# Side-chain edits in a minibinder for a bacterial macro domain protein

The target is a macro domain-containing protein from bacteria.

Target sequence: MIRHGNLLDADAEALVNAVNTVGVMGKGIALAFKRAYPANYAVYRAACAAGTVRLGQVFVYDSGVPGRHRYVINFPTKRHWRSRSQLADVTAGLADLVRVLREHRITSVAVPALGCGNGSLDWADVRPLIEAALADLPEVRVHLYPPT

Starting binder sequence: MSVEELKERLARALQRYASTGASSEAKRELARAAVRLFRALRGTRELKILARFFREAFGDDPEIRRLMEEVRRQ

Co-folded model of the target and the binder:
């Protein structure tokens, strides 16, 4: 389902956050996530400092609170905040997102326009990748947020 | 054990901590992995940075502090 407005307000169990691998949530949706989920940010930054947040893998944060917004799924779309995104990295990350959604039995997810903001990918290229990956999970309710 | 292997262990412990809602088992593994890596990085600028971020993430958790102290005494 296509949604507009603030992804952080989505009626979903999991929220996907587009991040870099160097530990900065400085602009756009990532800054909103830093402000709303400071514990997620702190753990993400420690993981980046350990050198272990990598393109093609998501970093899952479970708040432990059942229901809406239980999970923040940090999805790296670029190495550094000044870098551009690559479609291959989005594709690999989406495969890992699918694995995580299955593993944690997540039934609803809000997904942003991965790599389309500061990463400079074209939404026309990214949208089909997201839809194709999540078609493997027909029981998962998807809220897709196009670029603003 | 190499620094790279110790970093990978800390990475797995951080992911388990984050993805299990900070379970007690995950905290124990995190404390062990952190202390071992910090020992291997002693005296480096990298330790100073990593320890600061670790303290910001976990420094207010008395269970993690206790578990790290236990590991340090071993």
């Amino acid at each position: 389902m296509i949604r507009h407005g603030n992804l952080l307000d989505a009626d979903a169990e999991a929220l996907v956050n587009a991040v870099n691998t160097v530990g900065v949530m400085g602009k756009g949706i990532a800054l909103a996530f830093k402000r709303a989920y400071p514990a997620n940010y702190a753990v993400y930054r420690a993981a980046c400092a350990a050198g272990t947040v990598r393109l093609g893998q998501v970093f899952v944060y479970d708040s432990g609170v059942p229901g809406r917004h239980r999970y923040v799924i940090n999805f790296p779309t670029k190495r550094h905040w000044r870098s551009r995104s690559q479609l291959a990295d989005v594709t690999a990350g989406l495969a890992d997102l699918v694995r995580v959604l299955r593993e944690h039995r997540i039934t609803s997810v809000a997904v942003p326009a991965l790599g389309c903001g500061n990463g400079s990918l074209d939404w026309a290229d990214v949208r089909p990748l997201i839809e194709a990956a999540l078609a493997d999970l027909p029981e998962v309710r998807v809220h897709l947020y196009p670029p603003t | 054990m190499s620094v790279e292997e110790l970093k990978e262990r800390l990475a797995r412990a951080l992911q388990r901590y984050a993805s299990t809602g900070a379970s007690s088992e995950a905290k124990r593994e995190l404390a062990r992995a952190a202390v071992r890596l910090f020992r291997a990085l002693r005296g480096t600028r990298e330790l100073k940075i990593l320890a600061r971020f670790f303290r910001e993430a976990f420094g207010d958790d008395p269970e993690i502090r206790r578990l790290m102290e236990e590991v340090r005494r071993q």

Every structure and binding outcome here comes from computation, and none from measurement.

1. The first edit is A57G, in the binder's third helix, where alanine rests against target A42. Predicted binding shows a loss relative to the starting design, which is retained. Glycine only grazes A42, and binder S19 loses contact with target V60. Removing the methyl group probably loosens the fit, and glycine also tends to destabilize helices.

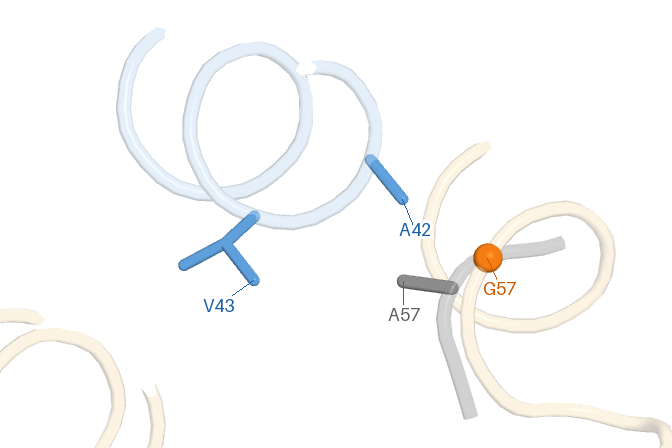
Position 57 in A57G beside target A42 and V43, with the old side chain gray, the new one orange and target residues blue. Dashes in these pictures mark polar contacts in a single prediction; the text follows the consensus of the predictions, so the two can differ.

2. F53P replaces a third-helix phenylalanine that lies against target R45 and A49. Think of it as a predicted upgrade to binding; it is carried forward. Proline keeps those contacts and also reaches target A46, although binder A18 parts from target Y61. Proline often disrupts helices, but here its compact ring may sit more closely against a surface lined with alanines.

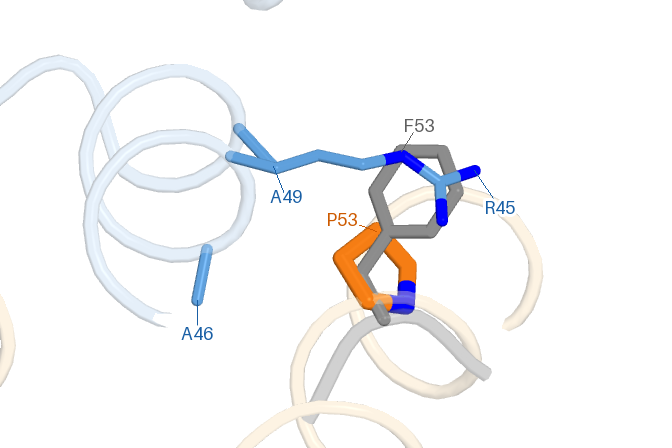
F53P with target R45, A46 and A49.

3. L50M changes a third-helix leucine that contacts target A49 and A50. The computed binding call is a gain, and the edit is kept. Methionine touches the same alanines, while binder F54 gains contact with target A46 and binder Q15 with target V60. The flexible, unbranched side chain may let its neighbors settle more snugly.

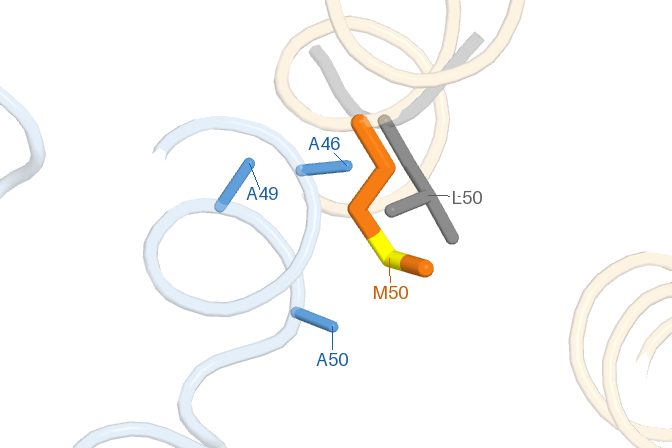
L50M with target A46, A49 and A50.

4. M50A shortens the methionine that now covers target A49 and A50. It is expected to weaken the complex greatly, so methionine stays. Alanine makes no lasting contact with the target. The contacts just gained by binder F54 and Q15 disappear, though binder L14 picks up target A46. Because the target's alanines project so little, the binder probably has to supply the reach.

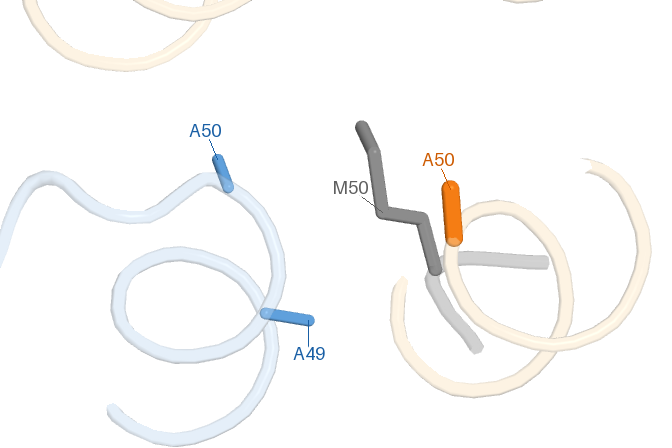
M50A with target A49 and A50.

5. K7V alters a first-helix lysine that only brushes target A50 and T52. For this variant, modelled binding deteriorates sharply, and lysine is retained. The variant cannot be placed on the target with confidence, so its contacts are unknown. Short, branched valine may be a poor substitute for a long, flexible, polar side chain, but the lysine's faint contacts do not explain so large a loss.

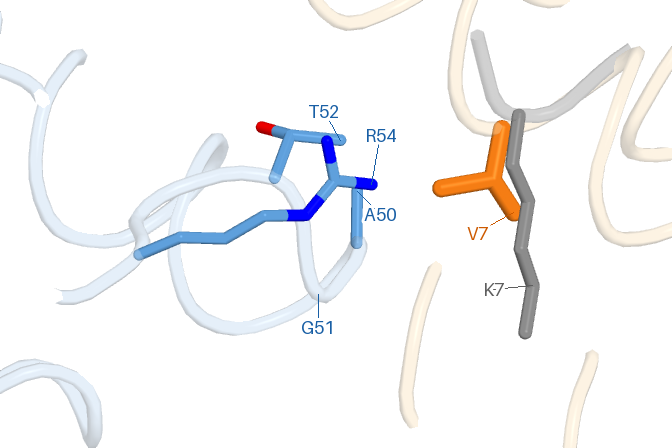
K7V laid onto the earlier design's position, with target A50, G51, T52 and R54.

6. E56D shortens a third-helix glutamate that forms a salt bridge with target R45. With this edit, the predicted complex stays about as strong as before, and the best design so far keeps glutamate. Aspartate makes the same salt bridge. The long target arginine can presumably adjust to either acid, making the exact length unimportant.

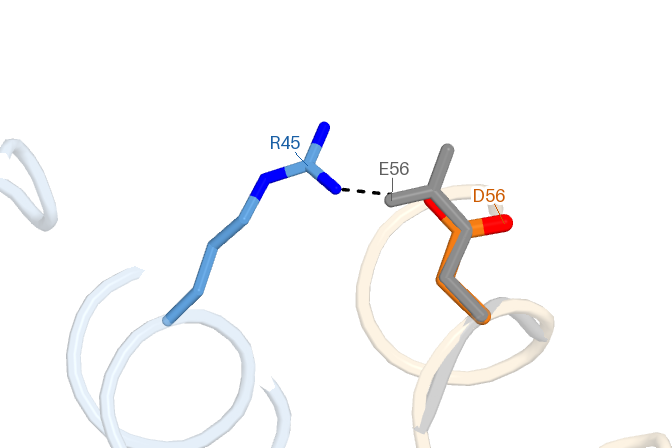
E56D with target R45.

7. K7R exchanges the lysine that skims target A50 and T52 for arginine. Predicted binding shows a gain over the best design so far, and the edit is carried forward. Arginine donates a hydrogen bond to the backbone of target A50, while also lying near the like charge of target R54. Its long reach and guanidinium group suit an exposed backbone carbonyl, and that bond appears to outweigh any repulsion.

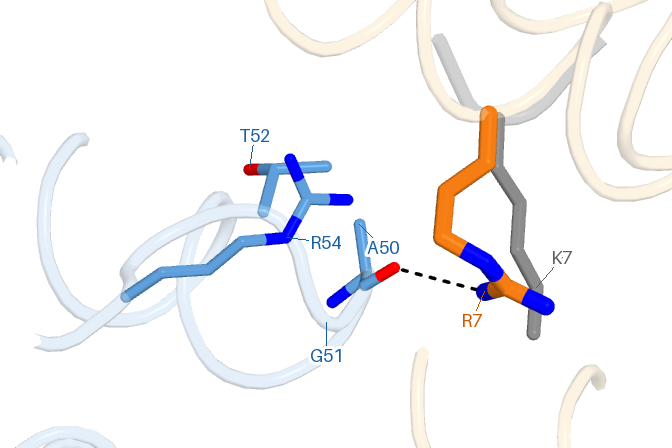
K7R with target A50, G51, T52 and R54.

8. A18P changes a first-helix alanine that touches target F59 and shares a backbone-to-backbone hydrogen bond with target D62. Think of it as a large downgrade to predicted binding; alanine stays. Proline contacts target Y61 and D62, but the hydrogen bond is gone. Binder Q15 loses both its packing and its hydrogen bond at target V60, and binder Y17 leaves target V43, while binder L14 gains target F59. Proline has no amide hydrogen and restricts the backbone, so it probably disturbs this whole stretch.

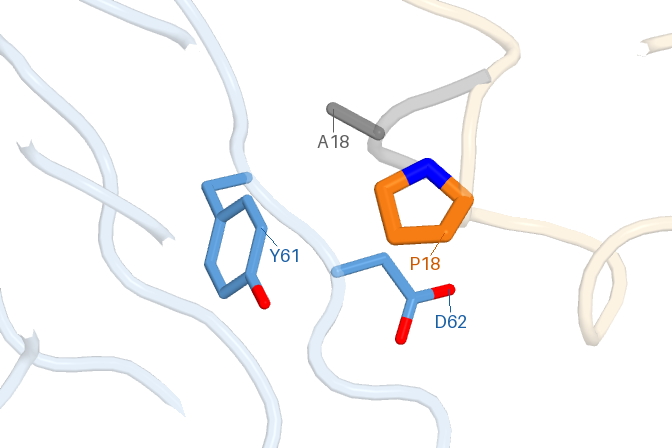
A18P with target Y61 and D62, the old binder laid onto the new position.

9. G21W puts tryptophan in place of a binder loop glycine that scarcely meets target D62. The computed binding call is essentially no change, and the edit is not adopted. Tryptophan hydrogen-bonds to the backbone of target S63 and lies against target G64. These contacts at the rim may only offset the cost of giving up a flexible glycine.

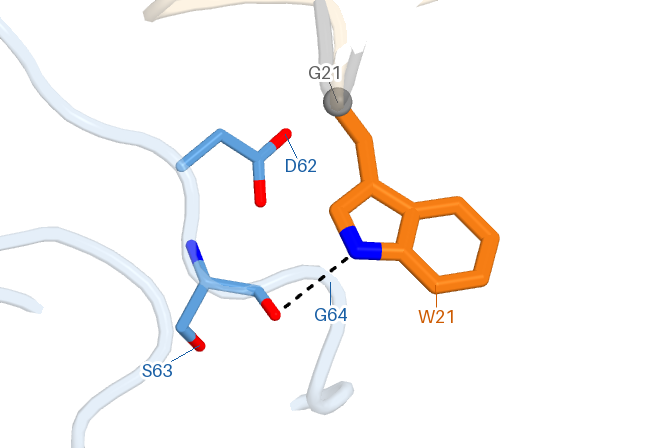
G21W with target D62, S63 and G64.

10. P53L replaces the proline seated against target R45, A46 and A49. It is expected to weaken the complex, and proline is kept. Leucine holds on to R45 alone. Along the first helix, binder R7 loses its hydrogen bond to target A50, E8 its salt bridge to target R54, and L14 its contact with target A47. Binder L14 now meets target A46, and Q15 touches and hydrogen-bonds to target T52. The more protruding side chain seems to shift the binder into a less favorable seat.

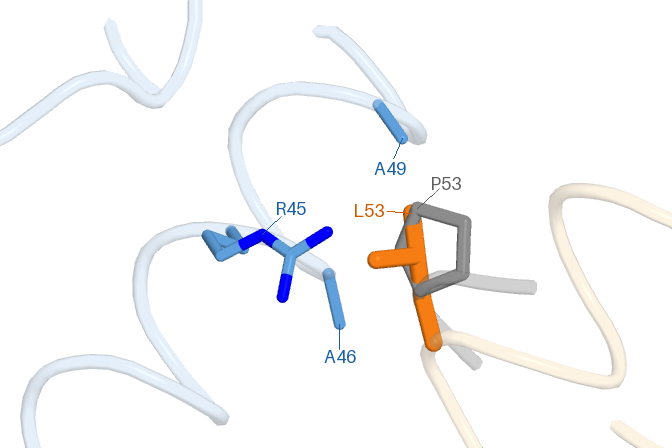
P53L with target R45, A46 and A49.

11. R7W replaces the arginine that bonds to the backbone of target A50 and sits near target R54. For this variant, modelled binding deteriorates severely, so arginine remains. No reliable bound arrangement emerges. Taken with the valine result, this suggests that position 7 needs a flexible, polar and perhaps positively charged side chain, although the cause of the loss cannot be seen directly.

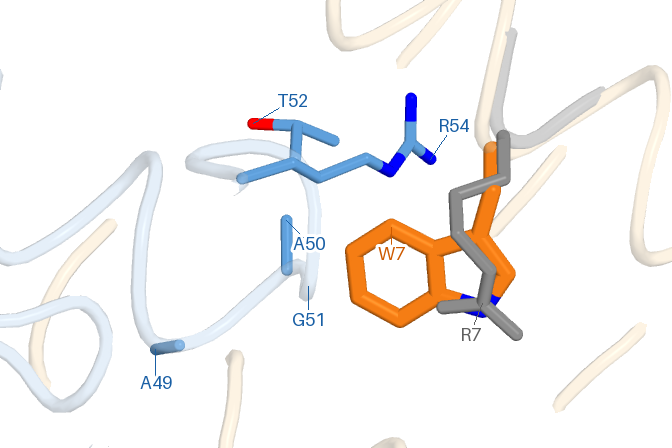
R7W laid onto the earlier design's position, with target A49, A50, G51, T52 and R54.

12. S19K lengthens a first-helix serine that rests on target V60. Owing to this edit, the predicted complex weakens greatly, and serine stays. Lysine still touches V60, and it adds a backbone-to-backbone hydrogen bond there, a salt bridge to target E103 and a hydrogen bond from its backbone to target H104. However, binder Q15 loses its hold on V60, and binder R7 loses its bond to target A50. The new interactions appear to displace more valuable ones.

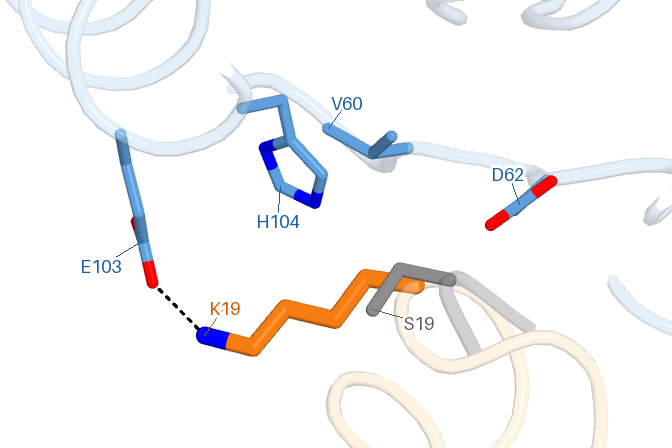
S19K with target V60, D62, E103 and H104.

13. I49Y changes a third-helix isoleucine that only grazes target A49. Predicted binding shows a loss relative to the best design so far, which keeps isoleucine. Tyrosine makes equally faint contact with that alanine, so the larger ring adds no grip. The contacts do not account for the decline.

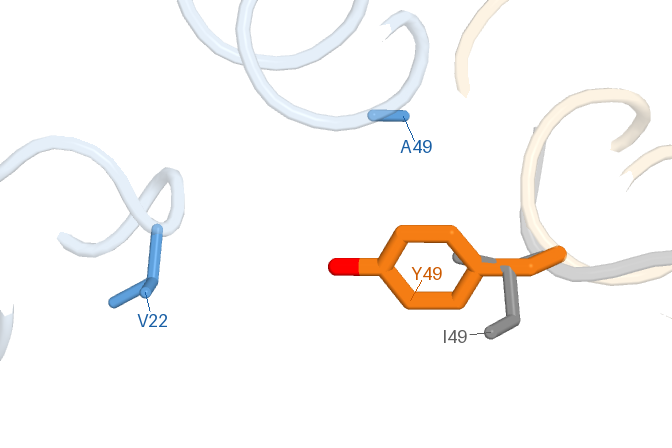
I49Y with target V22 and A49.

14. P53F restores the original phenylalanine where proline contacts target R45, A46 and A49. The computed binding call is a large loss, and proline is retained. Phenylalanine touches the same residues, but the first helix rearranges. Binder R7 now merely rests on target A50 without its hydrogen bond, and binder Q15 loses its bond and packing at target V60. New contacts of binder L14 with target A46 and binder A18 with target Y61 do not compensate. As with leucine, bulk here probably changes how the whole binder sits.

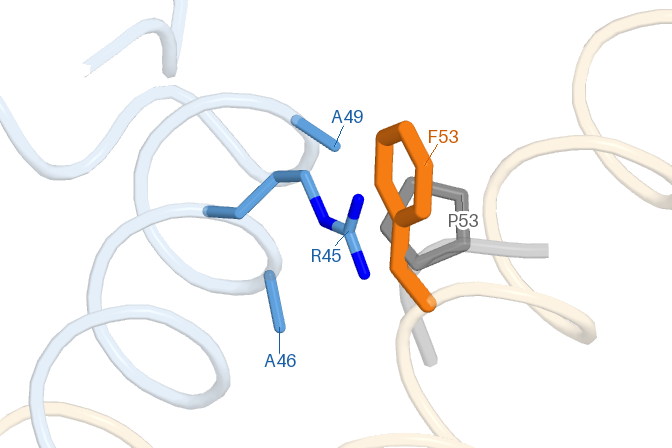
P53F with target R45, A46 and A49.

15. F58Y adds a hydroxyl to a third-helix phenylalanine that lies against target A46. It is expected to weaken the complex substantially, so phenylalanine stays. Tyrosine contacts target V43 instead, and binder F54 loses its contacts with target A46 and A50. The hydroxyl is probably hard to accommodate in this nonpolar patch, moving the ring and disturbing its neighbor.

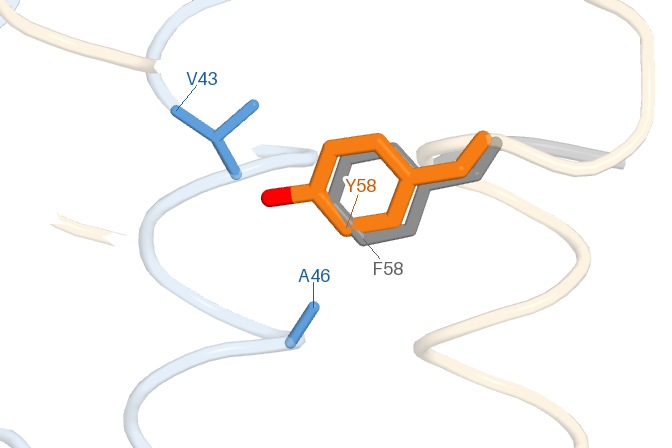
F58Y with target V43 and A46.

16. F54M replaces the third-helix phenylalanine that spans target A46 and A50. For this variant, modelled binding deteriorates, and the edit is dropped. Methionine only skims A46, and binder M50 loses contact with target A49. A broad, rigid ring probably covers these alanines better and helps brace the neighboring side chain.

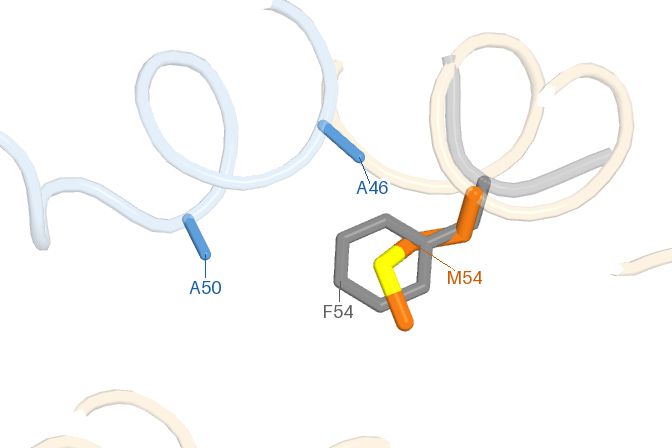
F54M with target A46 and A50.

17. A11G removes the methyl group of a first-helix alanine that contacts target T52. With this edit, the predicted complex stays about as strong as before, and the best design so far keeps alanine. Glycine is left with only a faint contact to T52. This small packing interaction apparently contributes little.

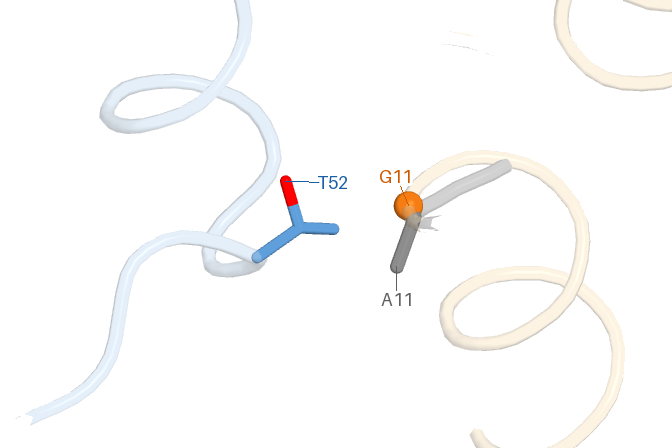
A11G with target T52.

18. M50A again trims the methionine lying across target A49 and A50, this time in a binder that carries R7. Predicted binding shows a large loss relative to the best design so far, and methionine is kept. Alanine once more has no persistent target contact. Binder F54 leaves target A46 as binder L14 meets it, and binder Q15 stops packing against target V60. Binder R7 also loses its hydrogen bond, suggesting that it depends on the support that position 50 provides.

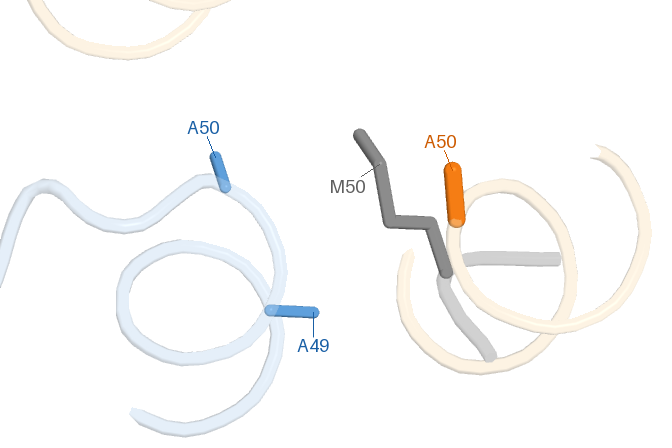
M50A in the R7 background, with target A49 and A50.

19. A57S adds a hydroxyl to the alanine resting on target A42. Think of it as a large predicted downgrade to binding; alanine is retained. Serine keeps the contact and hydrogen-bonds to the A42 backbone, while binder L14 gains target A46 and binder A18 gains target V43. Yet binder R7 loses its bond to target A50, E8 its salt bridge to target R54, and Q15 its packing against target V60. Satisfying the hydroxyl may pull the binder out of register. Together with the glycine result, this points to a site that suits a plain methyl group.

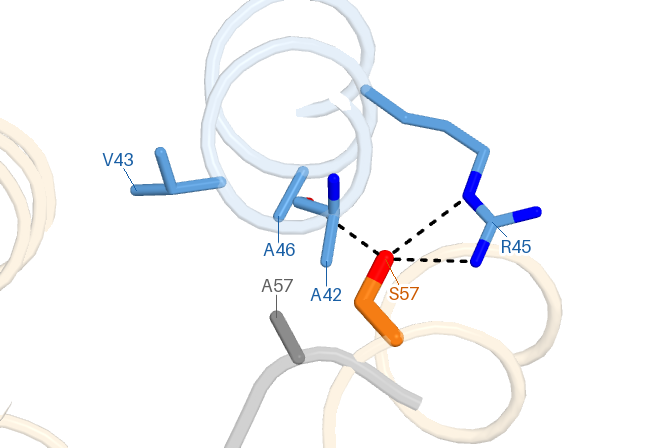
A57S with target A42, V43, R45 and A46.

The best design overall is K7R/L50M/F53P. It is predicted to bind much better than the starting design, and its interface is modelled with confidence.

Final binder sequence: MSVEELRERLARALQRYASTGASSEAKRELARAAVRLFRALRGTRELKIMARPFREAFGDDPEIRRLMEEVRRQ

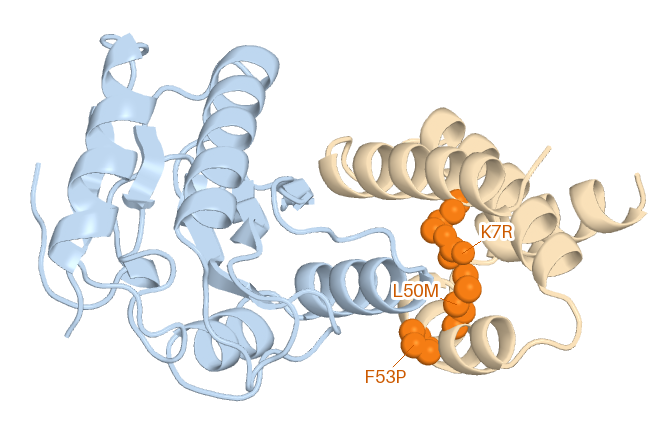
The whole final complex, with the target pale blue, the binder pale orange and the side chains that differ from the start as orange spheres.

The predictions favor a binder that fits closely over the target's alanine-rich helix, from A42 to A50. On the binder's third helix, this means a long, flexible nonpolar methionine at 50, compact proline at 53, phenylalanines at 54 and 58, and alanine at 57. An acid at 56 pairs with target R45, and either glutamate or aspartate serves.

On the binder's first helix, the predictions favor arginine at 7 to reach the target A50 backbone, with alanine at 18 and serine at 19 beside the target strand around V60. Binder E8 pairs with target R54, L14 and Y17 rest on target A47 and V43, and Q15 bonds to the target V60 backbone, although these positions are not themselves varied. Glycine at 11 and tryptophan at 21 make little difference.

The predictions disfavor valine or tryptophan at 7, proline at 18, lysine at 19, tyrosine at 49, alanine at 50, bulk at 53, methionine at 54, glycine at 57, and an added hydroxyl at 57 or 58. A new hydrogen bond or salt bridge is no guarantee of better predicted binding, especially when it comes at the expense of the backbone bonds made by binder R7 and Q15.